# Side-chain swaps in a minibinder against a MalT-like TPR protein

The target is the MalT-like TPR region domain-containing protein from Mesangiospermae.

Target sequence: MIALGKYDEAVSGLRGVVWQTGKDSKTRAFTLISMANALCSQEKYADSKSCLEISLGILYKIESEAPVEVAEAYTEISML

Starting minibinder: MSERSRRLARKLDFFFETALDLIDFFSDLLDRSDDPAVRRRRRRVIRVIARINEEKFERLRREARGDTELAREVERRKDEVKRRFEELLRR

Modelled complex:
Amino acid sequence: MIALGKYDEAVSGLRGVVWQTGKDSKTRAFTLISMANALCSQEKYADSKSCLEISLGILYKIESEAPVEVAEAYTEISML
Amino acid sequence: MSERSRRLARKLDFFFETALDLIDFFSDLLDRSDDPAVRRRRRRVIRVIARINEEKFERLRREARGDTELAREVERRKDEVKRRFEELLRR
Repeated sequence: MIALGKYDEAVSGLRGVVWQTGKDSKTRAFTLISMANALCSQEKYADSKSCLEISLGILYKIESEAPVEVAEAYTEISML
Repeated sequence: MSERSRRLARKLDFFFETALDLIDFFSDLLDRSDDPAVRRRRRRVIRVIARINEEKFERLRREARGDTELAREVERRKDEVKRRFEELLRR
């Protein structure tokens, strides 16, 4: 369940997490996938796709360093 | 077209566009390395993802069975995505 106010709070929380854990981190990639899932539940498909595009960009950069975690992320994207 | 069918059609568009994004992404990923071991690992992941996507389209086709035209469109897009993943795996 995500109300409109909770969506805005989730975006703010994501930006805070990125700042705390590093910019192109696996944490940010997974958080964006979670957001995309919430947006799909609201049938906000364009916004969901925007989050997924950012996540995919991160996953591309880190795949060589963290291949198992990145494979998990691809699986979660596919399961949306 | 009913409201249920319209909702399913929007879902189909999202599934298809997301699958195409993954295919483009994997195409770029495969191009990054000529190392056979790295390419084999990446292909193994792509095979799993292709299967998950096919299952997702099949579920949607079953949800759409009350709308013959929509179910046919789901099948067409599923087959297109399947063909694109098969092309990736031949690289």

Every structure and outcome here is a computed prediction, not a measurement of binding.

## Round 1: Phe15Leu

What happens when Phe15Leu replaces an aromatic ring on the binder's first helix with a smaller, branched side chain?

Prediction: The modelled interaction gets weaker. Phe15 only grazes target Leu80, and leucine makes no lasting contact. Binder Asn53 and Lys56 also lose their hydrogen bonds to target Ser78, with Lys56 switching to the backbone of Leu80. The ring may help position the binder more than its own contact suggests. The starting design remains the running best.

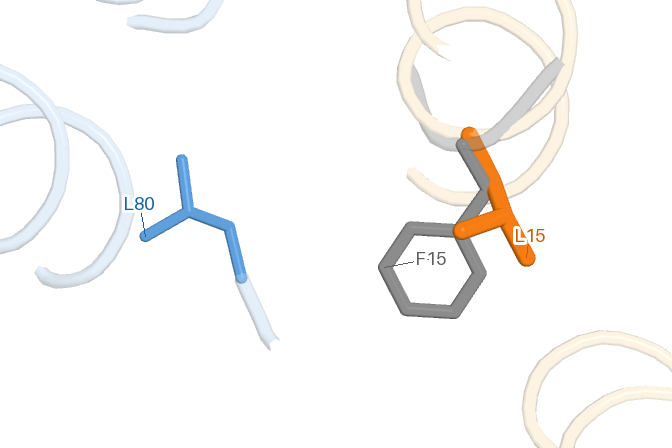
Phe15Leu near target Leu80, with the old side chain in gray, the new one in orange and the target residue in blue. Throughout, dashed lines are the polar contacts of just the one model drawn; only those that persist from model to model count as bonds in the text.

## Round 2: Arg7Tyr and Arg41His

How does the binder fare when Arg7Tyr and Arg41His trade an arginine on each of its first two helices for a ring?

Prediction: The pair is predicted to be severely damaging. Beforehand, binder Arg7 forms a salt bridge with target Glu43, while Arg41 pairs with target Glu63 and rests against Pro67. The variant cannot be placed reliably, so its contacts are unknown. Losing positive charge beside these glutamates is a plausible cause, but neither swap can be blamed alone. Both are dropped.

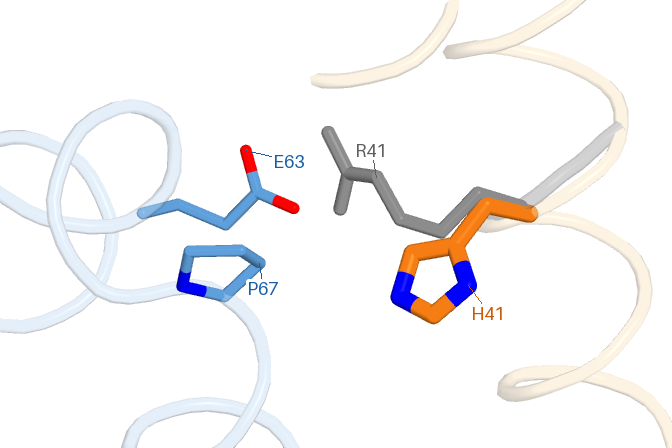
Arg41His, with the variant laid onto the earlier design's pose, beside target Glu63 and Pro67.

## Round 3: Leu29Phe

What does Leu29Phe do by adding bulk late in the binder's first helix?

Prediction: It is predicted to destabilize the complex greatly. Leucine sits among target Tyr60, Glu63 and Tyr74, whereas phenylalanine yields no trustworthy binding arrangement. A larger, rigid ring probably does not fit between these neighbours. Leu29 stays.

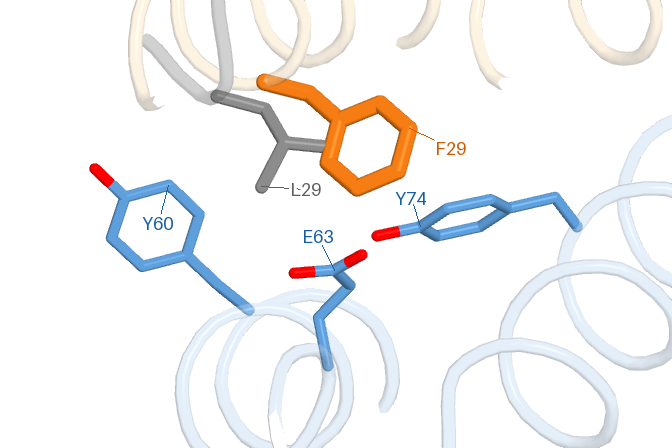
Leu29Phe among target Tyr60, Glu63 and Tyr74.

## Round 4: Glu17Leu

What follows when Glu17Leu removes a negative charge from the middle of the binder's first helix?

Prediction: The swap is predicted to be tolerated, with no clear change. Both side chains lie against target Lys49, suggesting that contact with the lysine's hydrocarbon stem serves about equally with or without the charge. The running best keeps Glu17.

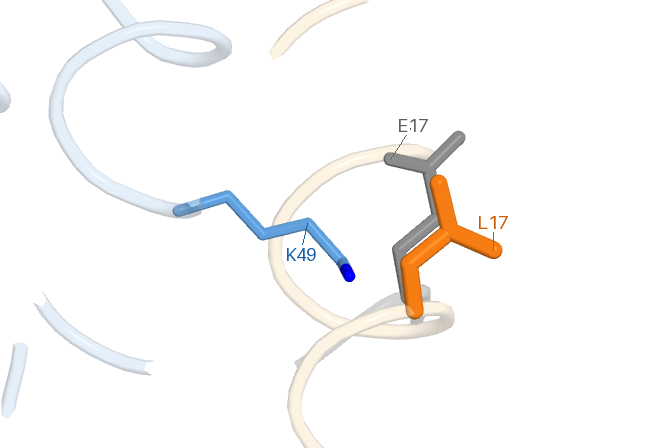
Glu17Leu beside target Lys49.

## Round 5: Ile49Val

Ile49Val trims one carbon from a side chain on the binder's second helix. Which way does the interaction move?

Prediction: The modelled interaction gets stronger. Isoleucine touches target Tyr74, Thr75 and Ser78, while valine keeps only Tyr74. Target Ser78 gains packing from binder Leu22 and loses its hydrogen bond with binder Asn53. The shorter side chain may let the helices settle more comfortably, though the contacts alone do not explain the gain. This variant becomes the running best.

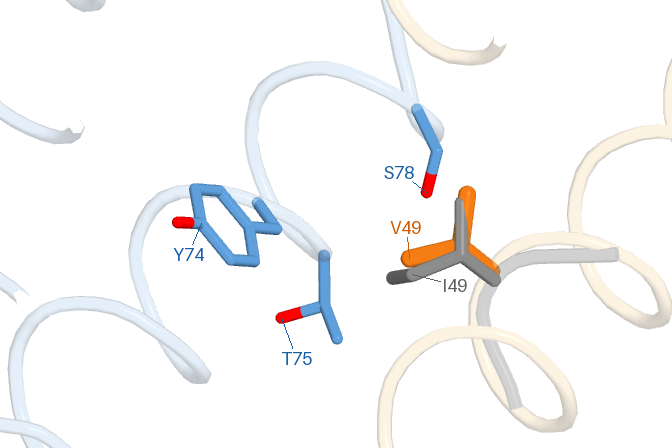
Ile49Val with target Tyr74, Thr75 and Ser78.

## Round 6: Thr18Val and Asp28His

What comes of combining Thr18Val and Asp28His on the binder's first helix?

Prediction: Together they are predicted to be advantageous. Thr18 only brushes target Leu52 and Ile77, whereas valine, with a methyl in place of the hydroxyl, packs against Leu52. Histidine keeps the aspartate's contact with target Tyr60 but offers it a ring. At target Ser78, binder Asn53 regains its hydrogen bond and Leu22 loses contact. Either swap could suit its neighbour better, so the credit cannot be divided. Both are carried forward.

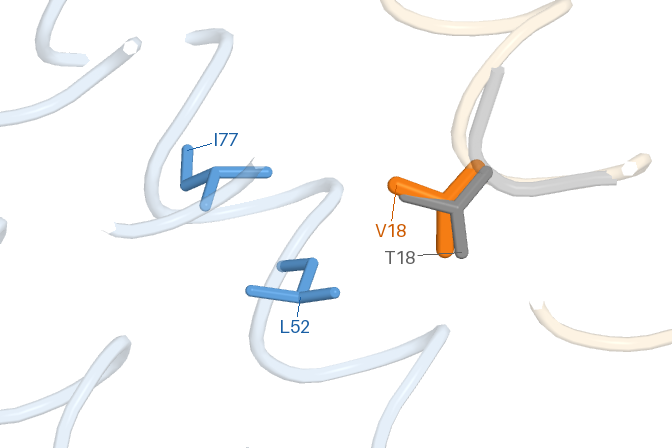
Thr18Val beside target Leu52 and Ile77.

## Round 7: Lys11Glu

How does the complex respond when Lys11Glu reverses a charge on the binder's first helix?

Prediction: The modelled interaction gets much weaker. Both residues merely skim target Tyr45, but binder Arg7 loses its salt bridge to target Glu43. Binder Phe14 and Ile52 also part from target Leu52 and Thr75, respectively, although Val45 gains target Tyr74. The new acid may repel Glu43 or compete for Arg7. Lys11 is retained.

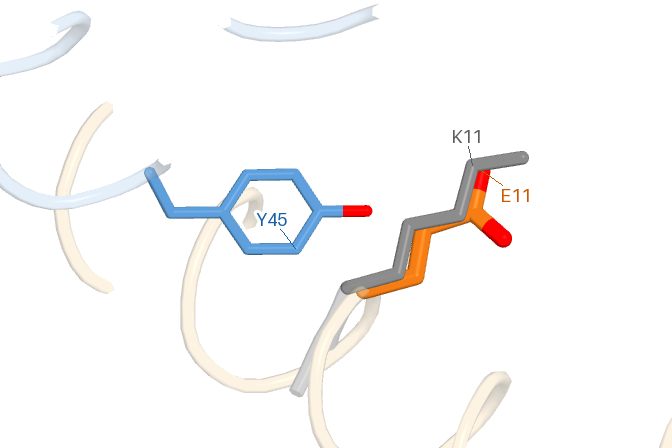
Lys11Glu near target Tyr45.

## Round 8: Leu22Ile

Leu22Ile moves a side chain's branch point on the binder's first helix. What is the effect?

Prediction: The modelled interaction is essentially unchanged. Either isomer rests on target Ile77, and binder Lys11 gains packing with target Tyr45. This hydrophobic contact seems to accept both shapes. The running best keeps Leu22.

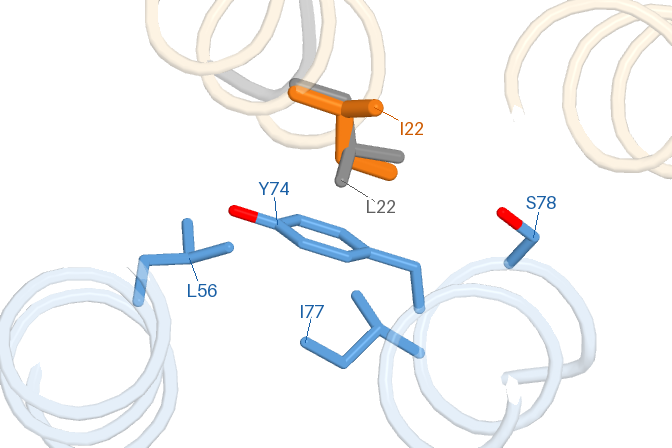
Leu22Ile with target Leu56, Tyr74, Ile77 and Ser78.

## Round 9: Ile52Thr

What happens when Ile52Thr puts a smaller, polar residue on the binder's second helix?

Prediction: Threonine is predicted to be tolerated, without a clear gain. It keeps the isoleucine's contacts with target Ser78 and Met79 but gives up Thr75. Ser78 again picks up binder Leu22 and loses its bond to binder Asn53. A large hydrophobic group appears optional here, but the swap is not adopted.

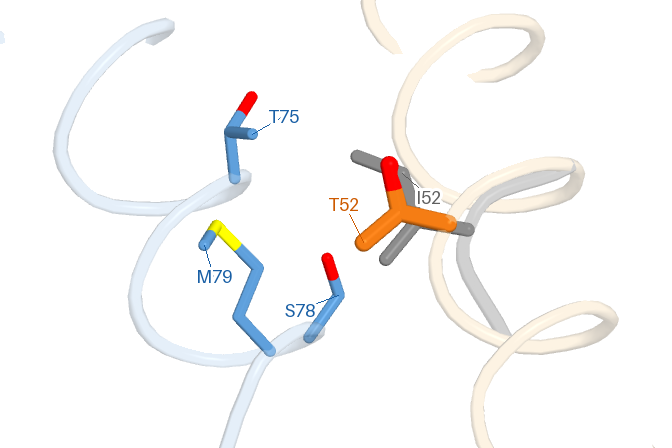
Ile52Thr with target Thr75, Ser78 and Met79.

## Round 10: Arg7Lys

Arg7Lys exchanges one positive residue for another near the binder's N-terminus. How does it compare?

Prediction: The modelled interaction holds about level. Lysine touches target Glu43 without forming the arginine's salt bridge, and binder Lys11 settles against target Tyr45. Positive charge in this area may matter more than the particular bridge. Arg7 stays.

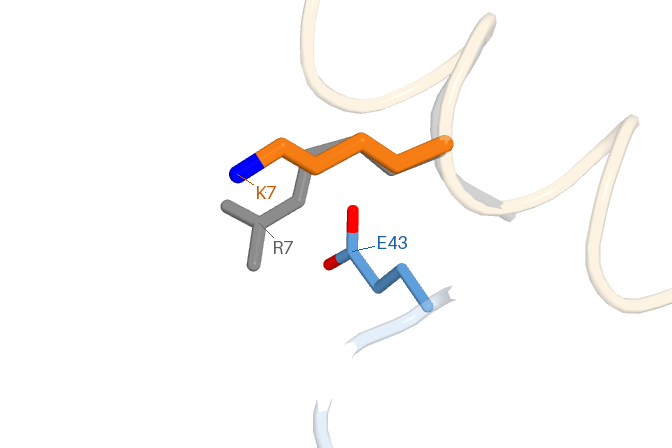
Arg7Lys beside target Glu43.

## Round 11: Lys11Leu

What if Lys11Leu makes this first-helix position of the binder hydrophobic?

Prediction: The swap is predicted to destabilize the complex. Leucine packs against target Tyr45, which lysine hardly reaches, yet binder Phe14 loses target Leu52. Removing the charge costs less than reversing it in round 7, which suggests a preference for a positive residue here. Lys11 remains.

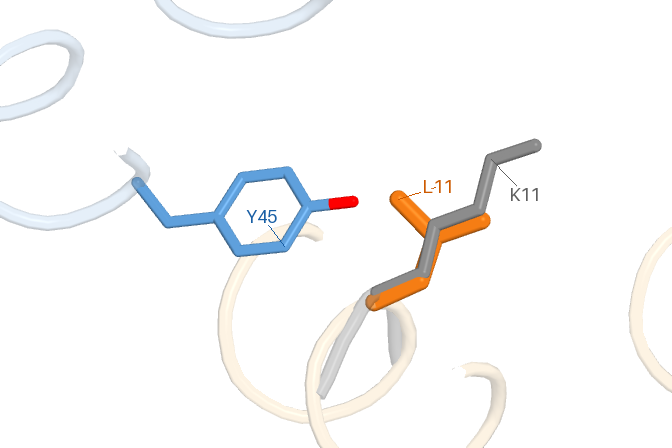
Lys11Leu beside target Tyr45.

## Round 12: Phe14Leu

How does the binder do when Phe14Leu exchanges this first-helix ring for an aliphatic side chain?

Prediction: The change is predicted to be highly damaging. Phenylalanine spans target Cys40, Tyr45, Ser48, Lys49, Leu52 and Leu80. Leucine retains only Tyr45, Lys49 and Leu80, probably leaving this largely nonpolar pocket underfilled. New packing between binder Arg7 and target Glu43 does not compensate, and Phe14 is kept.

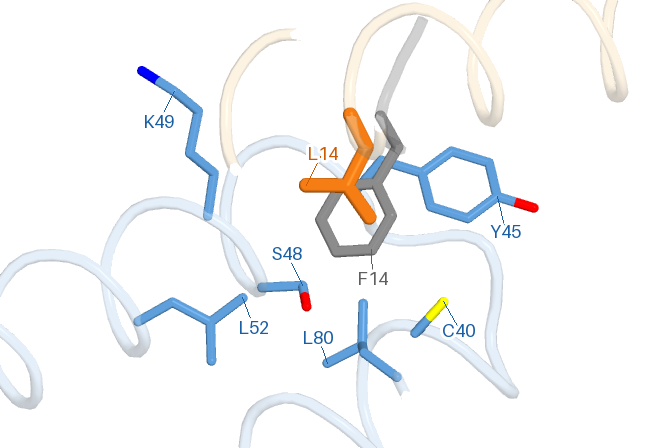
Phe14Leu among target Cys40, Tyr45, Ser48, Lys49, Leu52 and Leu80.

## Round 13: Arg41Glu

What does Arg41Glu do by turning a positive residue negative on the binder's second helix?

Prediction: The modelled interaction weakens. Arginine's salt bridge with target Glu63 and its contact with Pro67 both vanish, and glutamate finds no stable partner, plausibly because the acids repel. Elsewhere, binder Leu22 and Phe25 gain contacts while Val18, Ile52 and Asn53 lose some. The running best is unchanged.

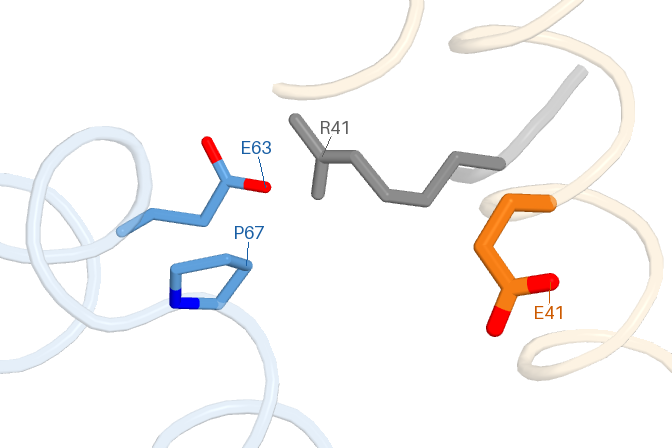
Arg41Glu near target Glu63 and Pro67.

## Round 14: Arg10Ala and Arg42Trp

What results when Arg10Ala shortens a side chain on the binder's first helix and Arg42Trp places a broad ring on its second?

Prediction: The pair is predicted to stabilize the complex. Ala10 still touches target Tyr45 but gives up the salt bridge to Glu43. Arg42 has a salt bridge with target Glu63 and a hydrogen bond to Ser64. Tryptophan instead hydrogen-bonds to Glu63 and lies against Glu63, Ala71 and Tyr74.

Binder Glu17 also gains a salt bridge to target Lys49, and binder Lys11 and Leu22 gain packing, while Val18, Val49 and Ile52 lose some. The indole's combination of a nonpolar face and a hydrogen-bond donor is a plausible explanation, but neither swap is tested alone. Both enter the running best.

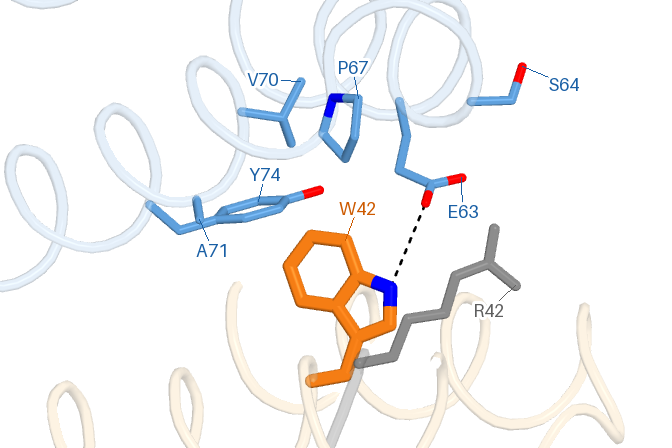
Arg42Trp with target Glu63, Ser64, Pro67, Val70, Ala71 and Tyr74.

## Round 15: Phe25Gly and Ser33Val

How do Phe25Gly, in the binder's first helix, and Ser33Val, in the following loop, act together?

Prediction: They are predicted to be damaging. Phe25 covers target Leu56, Gly57, Tyr60 and Tyr74, while glycine scarcely reaches the tyrosines. Binder Leu29 loses its packing on target Tyr60, and Arg32 its hydrogen bond to that residue's backbone. New contacts from binder His28 and Trp42, and relief of the like-charge pairing of binder Asp21 with target Glu53, do not make up the difference.

Binder residue 33 has no persistent target contact in either form. The lost ring and glycine's poor helix propensity are therefore the likelier causes, though the swaps are not separated. Neither is kept.

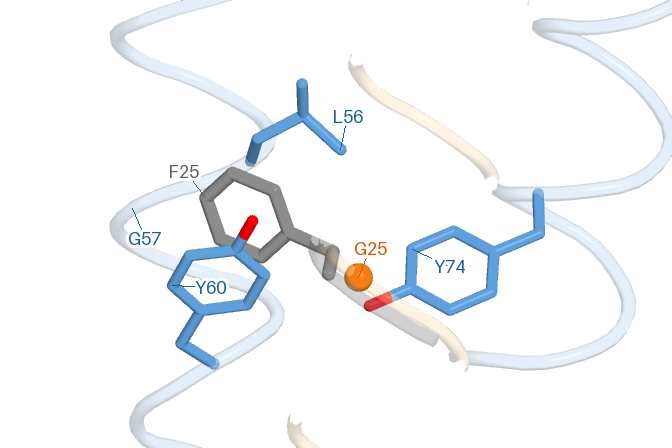
Phe25Gly with target Leu56, Gly57, Tyr60 and Tyr74.

## Round 16: Arg41Glu and Glu63Gln

With Trp42 now next door, what happens when Arg41Glu is paired with Glu63Gln, both on the binder's second helix?

Prediction: The modelled interaction gets weaker. Arg41 now only grazes target Glu63 and Pro67, and glutamate holds on to neither. The binder's own residue 63 makes no regular target contact before or after, while binder Glu17 loses its salt bridge to target Lys49. Repulsion between binder Glu41 and target Glu63 would fit round 13 too, although Glu63Gln may contribute. Both swaps are dropped.

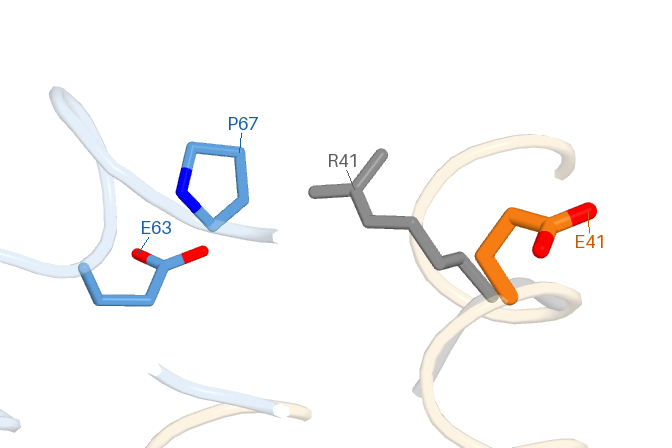
Arg41Glu beside target Glu63 and Pro67.

## The final design

The overall best comes from round 14 and carries Arg10Ala, Thr18Val, Asp28His, Arg42Trp and Ile49Val. Its modelled interaction is much stronger than the starting design's, and its interface is predicted with confidence.

Final sequence: MSERSRRLAAKLDFFFEVALDLIDFFSHLLDRSDDPAVRRRWRRVIRVVARINEEKFERLRREARGDTELAREVERRKDEVKRRFEELLRR

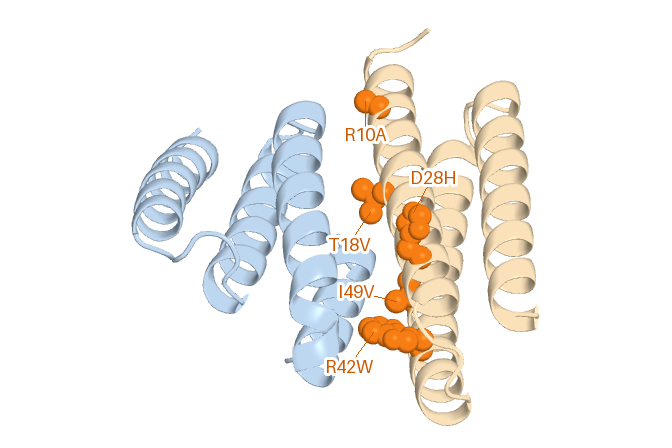
The whole final complex, with the target in pale blue, the binder in pale orange and side chains that differ from the start as orange spheres.

## What does this target want from a binder?

The predictions favor a hydrophobic stripe along the binder's first helix, with each side chain sized to its site. Phe14 supplies a large ring for the pocket around target Tyr45, Leu52 and Leu80, and Phe25 appears to do similar work near target Leu56, Tyr60 and Tyr74. Binder position 29 prefers leucine to phenylalanine, while position 22 accepts leucine or isoleucine against target Ile77.

On the second helix, they favor valine over isoleucine at position 49 and allow threonine at 52. Binder Trp42, lying against target Glu63, Ala71 and Tyr74, is favored in combination with Ala10. Val18 and His28 are likewise supported only as a pair.

Toward the ends of the interface, the predictions favor keeping positive charge at binder positions 11 and 41, and possibly 7, where arginine and lysine both serve. They disfavor acids at 11 or 41, leucine at 11, shrinking the rings at 14, 15 and probably 25, and an aromatic ring at 29.